# Reading an antibody interface, one mutation at a time

The target here is a phage protein, and the binder is an antibody Fv, a heavy chain paired with a light chain. Every structure and every binding effect described below is computed; nothing has been measured in a laboratory.

Target sequence: MQLTIKNKDLNTLYRVLDKIKITNMRANRGRAKLLAKVVDKINEYAKDETDLIDMYAAKDKDDKFVIDEHKNIKLADPAKLDELNDLLNELADEEIVIKGGEYSKRFIDFLNFLEECEDEFTSSEIILIDNILEQFEESKKGE

Starting design, heavy then light chain: VH: EVQLVQSGAEVKKPGASVKVSCKASGFDFNFLFAHWVRQRPGQGLEWIGWIMIQVDLEMFDPKFQGKARITVDASISTAYLELSRLRSDDTAVYYCSRFELDYWGQGTLVTVSS VL: AVVMTQTPLSLPVTLGQPASISCKSSQSHIFSSWGGQLNWFQQRPGQSPKRLIYLASDRDSGVPDRFSGSGSGTDFTLKISRVEAEDLGVYYCWQGPGPSNTFGQGTKLEIK

Structure prediction before any mutation:
């Protein structure tokens, strides 16, 4: 079992997994294992994002980012703002893969719970959940 | 459950330093932002700064640059705010928070008086 | 500096009536890759702030549906459809986390 998620959607997925309360032990273990992998992917995204910003950011004598009078990160070359924003947007839109591996059974237990879940979700959360459940349905067809 | 528990109230003289702690539980400490926010008596909320824990990247509001430091001890899931050269107008309640400020500590009163 | 301007700063209300609070940002930063957007917070007397709304319009868990957030770009609104006694306190908008991390001045919601 695997899920494809855009970097920019990882925070929303974290919020969904963090707020759901599950009493079924197998489904809750699936939630917890998926949450752990989401945290790993957020950390990778944060590092890649920071590396991009670091390539363009002005630095002080202590090698820290300089903040301008508008509370924005100051660029070493202001003419490169569009270049940096294009790279940041490209990174945000990159798809990453979360594989169940040895936890694939537990991911399936959680996803089965999620199909029947009656919790209240926001619009952004519902859109993400729908995408995940569509991927789950497609994976069932390949079985 | 998510919890942020701060150290107790402090009374300091002008010119001293203070270090406030914020211990986290119920979530993965190594992935989230840790924020510090203050509220002076009768005033609104002032964002001090954050640290992005996983990459040790910090940012401060310019008025706290050189006055505030944010540090983390990941082994005990604790963030710290250190303020130096305290003045009477640094008297405030200091809050820690995580992520997009979804969970807040109980606040730590720091009183600076002669 | 990004300035978050709230209006009004004091909002006298009658219980049971609607209330509306405006927040304007001096700059739009629509592509913050750090996930930052507009948030609304409530602070009751003597308590820590509590987040009500994130991503401009999404209610946090346990927040009554009489609270709604709207807006985009630089203009944002928090509405309370029917004010209750427990809603009295101070409301803050905030933009962040990201390159911009700024609170509004606060709006005190109090009995007329």
């Amino acid at each position: 079992m695997q899920l494809t998620i855009k970097n920019k959607d990882l925070n929303t997925l974290y919020r969904v997994l963090d707020k759901i309360k599950i009493t079924n032990m197998r489904a809750n273990r699936g939630r917890a294992k998926l949450l752990a992998k989401v945290v790993d992917k957020i950390n990778e995204y944060a590092k890649d994002e920071t590396d991009l910003i670091d390539m363009y950011a002005a630095k002080d004598k202590d090698d820290k980012f300089v903040i301008d009078e508008h509370k924005n990160i100051k660029l070493a070359d202001p003419a490169k703002l569009d270049e940096l924003n294009d790279l940041l947007n490209e990174l945000a839109d990159e798809e990453i893969v979360i594989k169940g591996g040895e936890y694939s059974k537990r991911f399936i237990d959680f996803l089965n719970f999620l199909e029947e879940c009656e919790d209240e979700f926001t619009s952004s959360e519902i859109i993400l959940i729908d995408n995940i459940l569509e991927q789950f349905e497609e994976s069932k067809k390949g079985e | 459950e998510v919890q942020l528990v701060q150290s107790g109230a402090e009374v300091k003289k002008p010119g001293a330093s203070v270090k406030v702690s914020c211990k986290a539980s119920g979530f993965d400490f190594n992935f989230l932002f840790a924020h510090w926010v203050r509220q002076r008596p009768g005033q609104g909320l002032e964002w001090i700064g954050w640290i992005m824990i996983q990459v040790d990247l910090e940012m401060f509001d310019p008025k706290f640059q050189g006055k505030a430091r944010i540090t983390v001890d990941a082994s005990i899931s604790t963030a710290y705010l250190e303020l130096s050269r305290l003045r009477s107008d640094d008297t405030a309640v200091y809050y820690c928070s995580r992520f997009e400020l979804d969970y807040w500590g109980q606040g730590t009163l720091v009183t600076v008086s002669s | 500096a990004v300035v978050m301007t709230q209006t009004p700063l004091s909002l006298p209300v009658t219980l049971g009536q609607p209330a509306s609070i405006s927040c304007k940002s001096s700059q739009s930063h629509i592509f913050s890759s750090w996930g930052g957007q507009l948030n609304w917070f409530q602070q009751r007397p003597g308590q820590s702030p509590k987040r009500l709304i994130y991503l401009a319009s999404d209610r946090d868990s346990g927040v009554p549906d009489r609270f709604s957030g709207s807006g985009s770009g630089t203009d944002f609104t928090l509405k309370i459809s029917r004010v209750e006694a427990e809603d009295l306190g101070v409301y803050y908008c905030w933009q962040g986390p990201g390159p911009s991390n700024t609170f509004g001045q606060g709006t005190k919601l109090e009995i007329k």

Binder residues carry the prefix H: or L:, and residues without a prefix belong to the target. Numbers simply count along each chain as shown, so they won't match standard antibody numbering.

In the starting model, the antibody sits across several helices and a neighboring loop. H:F31 rests against Y14, V39 and I42. The second heavy loop runs past N43 (H:Q54), K47 (H:V55), F65 (H:L57) and I73 (H:M59). Charge pairs hold the middle and edge: H:R98 with D18, H:E100 with R15, H:D61 with K71. On the light chain, L:S33 hydrogen-bonds to E49, L:W34 covers I73, L:Y54 meets R15 and E125, and L:D58 reaches T122 and S124.

## The first loops of both chains

The opening round pairs H:D28→I with L:W34→Y. H:D28 only grazes V39, while L:W34 lies against I73. With these mutations, is binding to the target tightened or loosened?

Loosened, and by a lot, in the model's view. The variant's pose is too uncertain to read new contacts from, so the cause stays open; losing the acidic charge of H:D28 near a lysine- and arginine-rich target may be part of it. The starting design remains the running best.

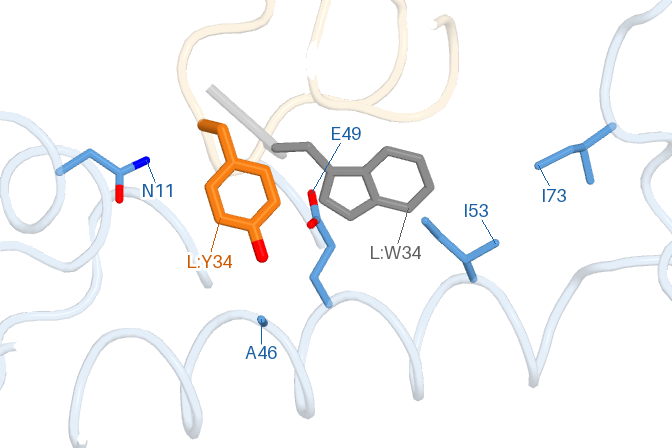
Close-up of L:W34→Y, old side chain gray and new one orange, with target residues N11, A46, E49, I53 and I73 in blue. In every panel, a dashed line is a polar contact in that particular model; the text counts only contacts that most of the models share.

Next come H:F31→T and L:S33→P. The phenylalanine covers Y14, V39 and I42, and the serine hydrogen-bonds to E49. Is this variant a stronger binder?

No, it is predicted to be a much weaker one, and it is dropped. Its contacts can't be placed reliably. Threonine offers far less greasy surface than phenylalanine, and proline has no hydroxyl to offer E49, so either change could plausibly hurt.

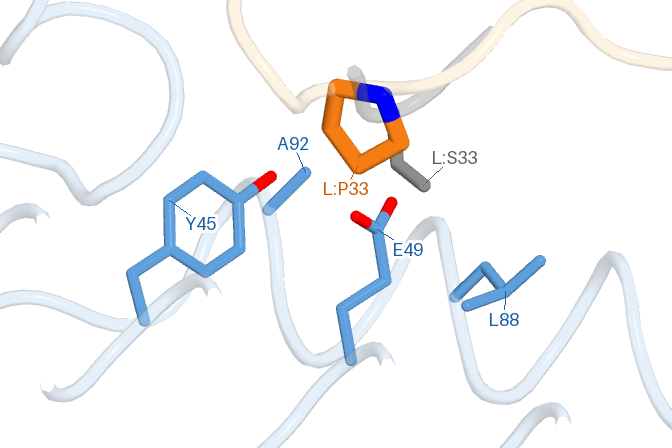
Close-up of L:S33→P, with target residues Y45, E49, L88 and A92.

Now keep L:S33→P but pair it with H:F31→L, so position 31 stays hydrophobic while giving up its ring and its place over Y14, V39 and I42. Does this compromise recognition of the target?

Yes, recognition is predicted to be compromised, though less severely than in the previous round. Only H:31 differs between the two variants, so leucine looks less harmful there than threonine, probably because it is greasier. The pose is again unclear, and the running best stands.

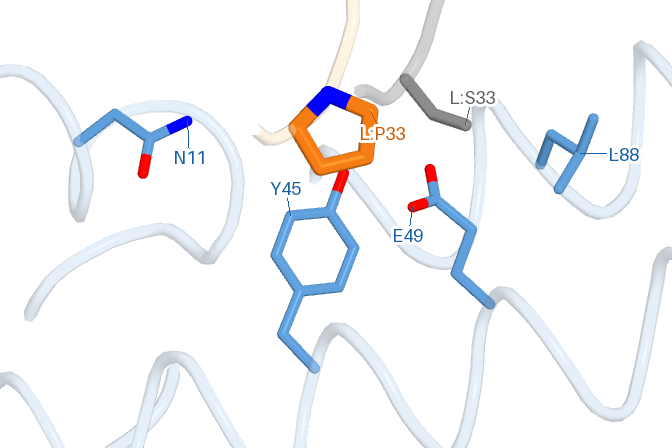
L:S33→P laid onto the earlier design's pose, with target residues N11, Y45, E49 and L88.

## Out to the second loops

This round joins H:F31→V to H:V55→R. H:F31 has the contacts just described, and H:V55 sits against K47. Is binding tightened or loosened?

Loosened, by the model's reckoning, so neither mutation is kept. No dependable new contacts emerge. An arginine placed near K47 would probably face repulsion between like charges, but the smaller side chain at H:31 may matter too.

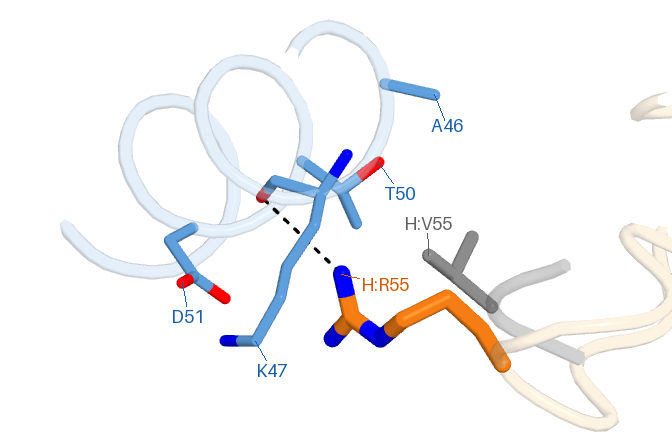
Close-up of H:V55→R, with target residues A46, K47, T50 and D51.

On the light chain, try L:S33→W with L:D58→Y. The serine bonds to E49; the aspartate hydrogen-bonds to T122 and S124 and lies against T122. Is the variant a stronger binder?

No, the prediction is a much weaker binder, and the running best is unchanged. The new side chains have no trustworthy placement. Tryptophan is far bulkier than serine and lacks its hydroxyl, which may leave E49 unsatisfied and the space crowded.

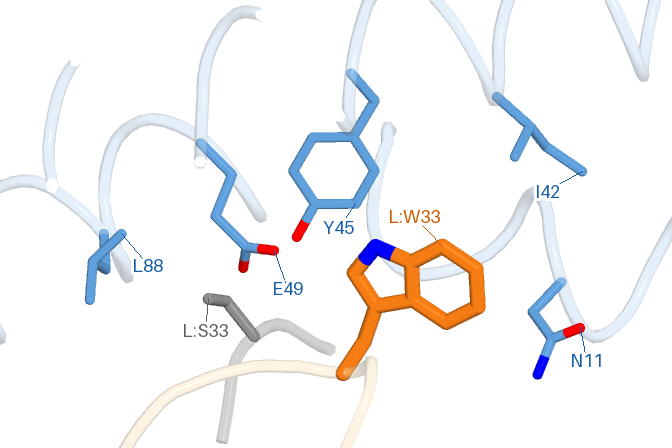
Close-up of L:S33→W, with target residues N11, I42, Y45, E49 and L88.

Staying at that edge, L:Y54→K joins L:D58→R. L:Y54 lies along R15 and hydrogen-bonds to E125, while L:D58 has its contacts with T122 and S124. Do these two mutations compromise recognition?

Yes, badly, according to the prediction, and both are discarded. The modelled interface is too uncertain to show where the new residues go. One likely cost is a second positive charge, L:K54, arriving beside R15.

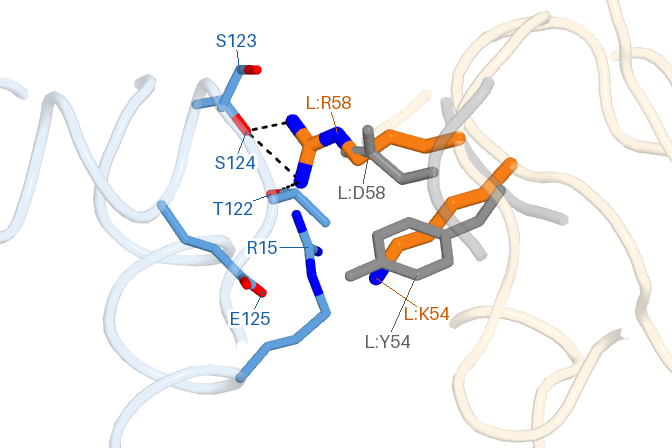
Close-up of L:D58→R and L:Y54→K, with target residues R15, T122, S123, S124 and E125.

Then H:L57→Q meets L:F31→W. H:L57 rests on F65; L:F31 has no steady contact with the target in this model. Does binding tighten or loosen?

It loosens, as far as the model can tell, and the running best holds. The variant's contacts are unresolved. Glutamine is polar where leucine met the greasy ring of F65, which is a reasonable suspect, but the tryptophan can't be cleared.

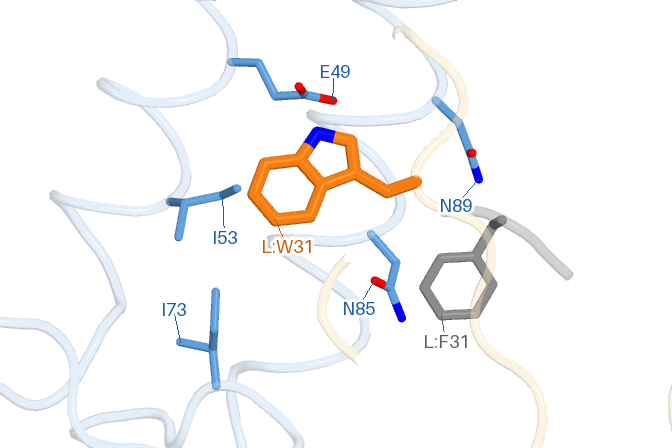
L:F31→W laid onto the earlier design's pose, with target residues E49, I53, I73, N85 and N89.

## Heavy 31 and 32, with light 33

Two neighbors change together here: H:F31→T and H:L32→S. The first covers Y14, V39 and I42; the second has no steady target contact so far. Is the result a stronger binder?

No, a much weaker one is expected, and the pair is not carried forward. The new contacts can't be read with confidence. Both replacements are smaller and more polar, which probably suits the hydrophobic V39 and I42 poorly.

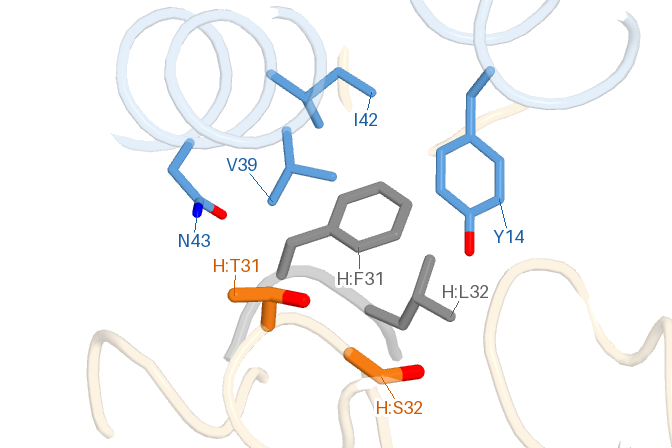
Close-up of H:F31→T and H:L32→S, with target residues Y14, V39, I42 and N43.

Position 32 changes again, now as H:L32→Y, alongside L:S33→A. The leucine still lacks a steady partner, and the serine still bonds to E49. Is recognition compromised?

Yes, the model expects it to be, and the running best stays put. No reliable pose shows the new contacts. Alanine is close to serine in size but has no hydroxyl, so the lost bond to E49 is a likely contributor, with the effect of H:Y32 unknown.

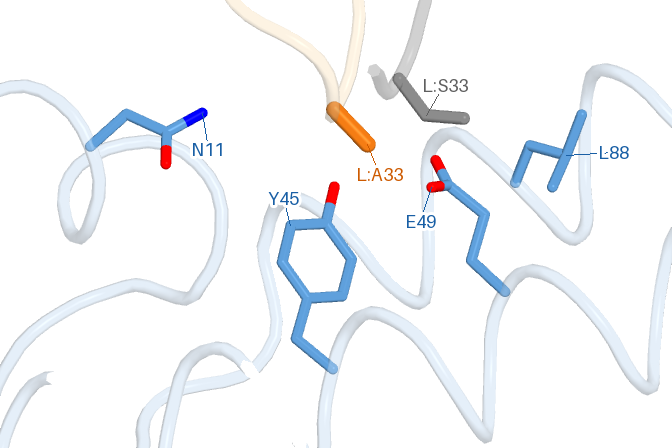
L:S33→A laid onto the earlier design's pose, with target residues N11, Y45, E49 and L88.

## The second heavy loop over N43 and A46

Here H:M52→Y is combined with L:W34→F. H:M52 just brushes A46, and L:W34 covers I73. Is binding tightened or loosened?

Tightened, by the model's estimate, and both mutations enter the running best. H:Y52 now hydrogen-bonds to N43 and lies against A46, a job that suits a side chain both aromatic and polar. L:F34 makes only light contact with N11, A46, E49 and T50. Elsewhere, H:D28 gains a salt bridge to R31 and H:L57 reaches T50, while H:F31 lets go of I42. The pair shares the credit.

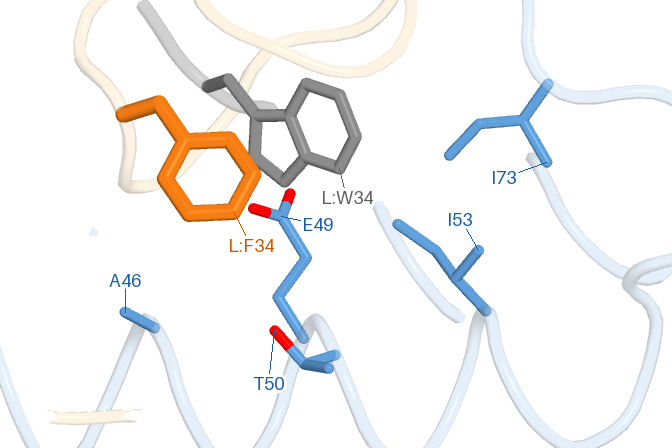
Close-up of L:W34→F, with target residues A46, E49, T50, I53 and I73.

From that new running best, H:Q54→A and H:V55→I come next. H:Q54 touches N43, and H:V55 touches A46 and K47. Is this a stronger binder?

Yes, and much stronger, the prediction says; both mutations are carried forward. H:A54 still meets N43, and H:I55 adds N43 to its contacts with A46 and K47, perhaps because isoleucine is slightly larger than valine. H:N30 gains a hydrogen bond to Y14, H:L32 now meets I42, and H:F99 meets Y14. H:L57 loses F65, and L:S33 loses A46. Which mutation matters more is not separated.

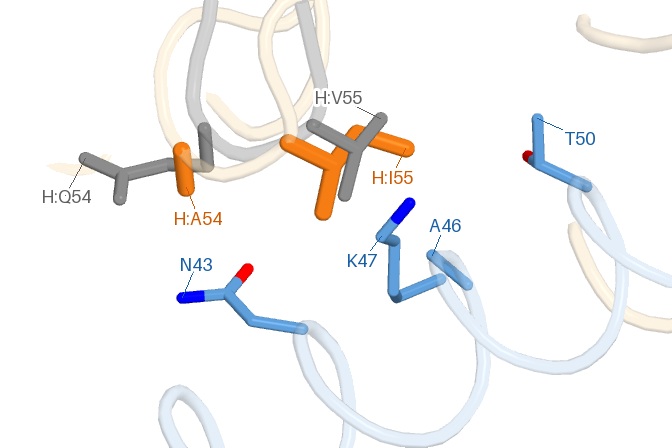
Close-up of H:V55→I and H:Q54→A, with target residues N43, A46, K47 and T50.

## Heavy 57 and the first light loop

In the updated model H:L57 rests on T50, and the backbone of L:H29 hydrogen-bonds to N85. Suppose they become H:L57→R and L:H29→L. Is recognition compromised?

Yes, it is predicted to be, and the running best is kept. H:R57 does gain a hydrogen bond to T50 and a salt bridge with D51, but its charge also sits near K47, a likely penalty. L:L29 has no steady contact. The whole pose shifts: H:F31 regains Y14, V39 and I42, while H:L32 and H:R98 lose contacts with Y14.

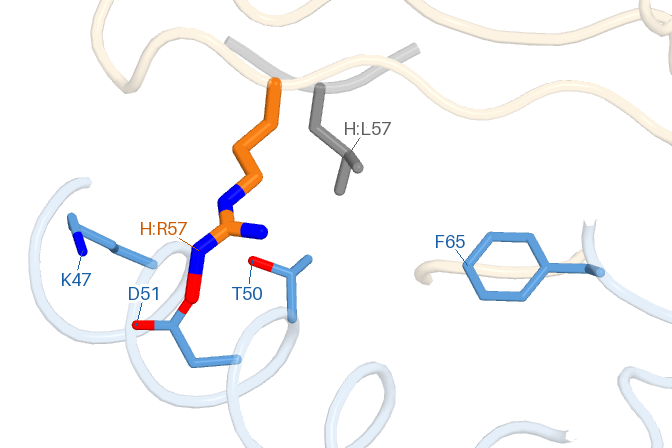
Close-up of H:L57→R, with target residues K47, T50, D51 and F65.

H:L57→R returns, this time with L:S33→P. H:L57 still rests on T50. L:S33 is now busier: its backbone bonds to N11 and E49, and its side chain bonds to Y45 and E49 and lies against Y45. Tightened or loosened?

Loosened considerably, the model suggests, so both are rejected. H:R57 again pairs with D51 near K47. L:P33 touches Y45, A46 and E49 but makes none of the serine's hydrogen bonds, a plausible loss since proline has no hydroxyl. H:N30 and H:L32 also lose their contacts with Y14.

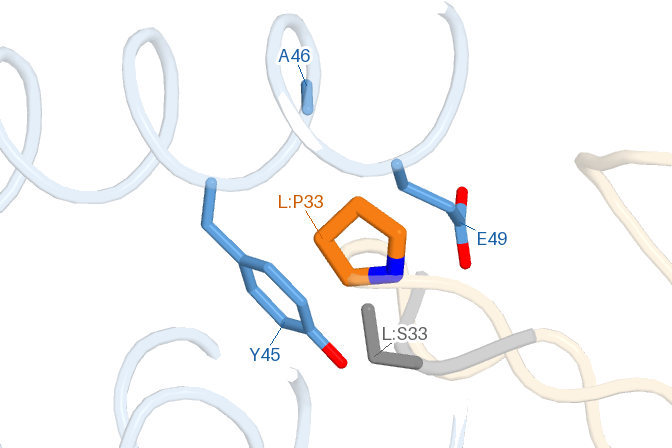
Close-up of L:S33→P, with target residues Y45, A46 and E49.

Finally, H:F31→K is tested with L:H29→L. In the running best H:F31 has no steady target contact, and L:H29 keeps its backbone bond to N85. Is the variant a stronger binder?

No, a weaker binder is predicted, and the running best survives. H:K31 gains contact with V39 and I42, though a charged side chain is probably a poor match for them. L:L29 again finds no steady partner. H:N30 and H:R98 lose their hydrogen bonds to Y14, and H:L32 loses I42, while H:M59 picks up F65.

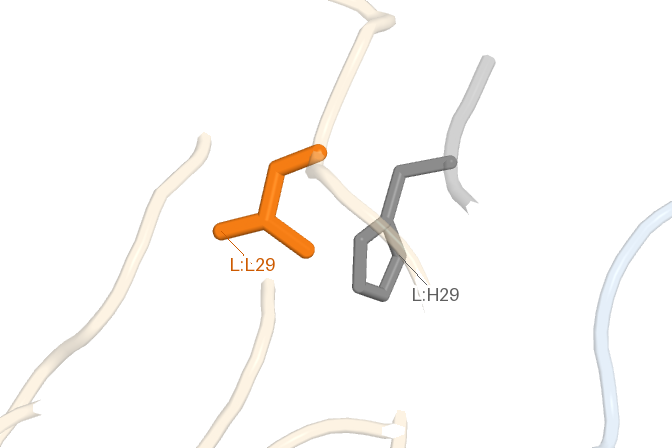
Close-up of L:H29→L, with the earlier binder laid onto the new pose; no target residue is close enough to be drawn.

The overall best is therefore the design carrying H:M52→Y, L:W34→F, H:Q54→A and H:V55→I, predicted to bind far better than the start.

Final design, heavy then light chain: VH: EVQLVQSGAEVKKPGASVKVSCKASGFDFNFLFAHWVRQRPGQGLEWIGWIYIAIDLEMFDPKFQGKARITVDASISTAYLELSRLRSDDTAVYYCSRFELDYWGQGTLVTVSS VL: AVVMTQTPLSLPVTLGQPASISCKSSQSHIFSSFGGQLNWFQQRPGQSPKRLIYLASDRDSGVPDRFSGSGSGTDFTLKISRVEAEDLGVYYCWQGPGPSNTFGQGTKLEIK

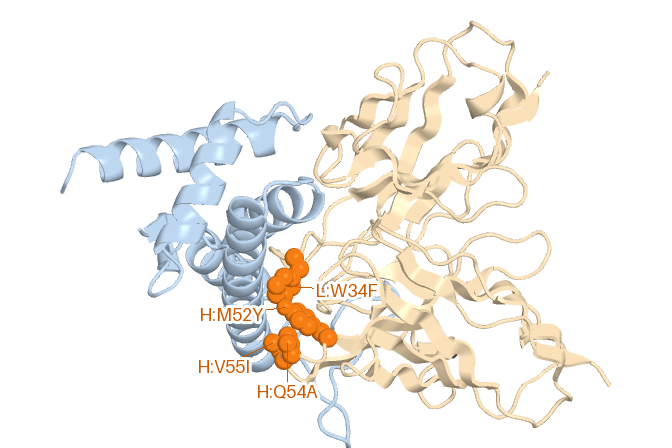
The whole final complex, target pale blue and binder pale orange, with the side chains that differ from the start shown as orange spheres.

## What this target wants from a binder

The predictions favor a second heavy loop that fits closely over N43, A46 and K47: an aromatic residue with a polar group at H:52, a small one at H:54, and a branched hydrophobic one at H:55. They also favor leucine at H:57; glutamine and arginine both appear in weaker variants, though always with a partner mutation. Extra positive charge near K47 is best avoided.

At H:32, leucine ends up against Y14 and I42, and the serine and tyrosine variants fare worse. H:F31 is puzzling: every replacement tried sits in a losing pair, yet the final model shows it no steady contact.

On the light chain, L:33 seems to want a small side chain with a hydroxyl, for Y45 and E49. Proline, tryptophan and alanine all lose, again in company. Keeping L:Y54 by R15 and E125, and L:D58 by T122 and S124, also looks prudent. Phenylalanine at L:34 belongs to a winning pair, but its own share is unknown.

The charge pairs H:R98 with D18, H:E100 with R15 and H:D61 with K71 persist in the final model. They were never mutated, so their importance is inferred from contacts alone.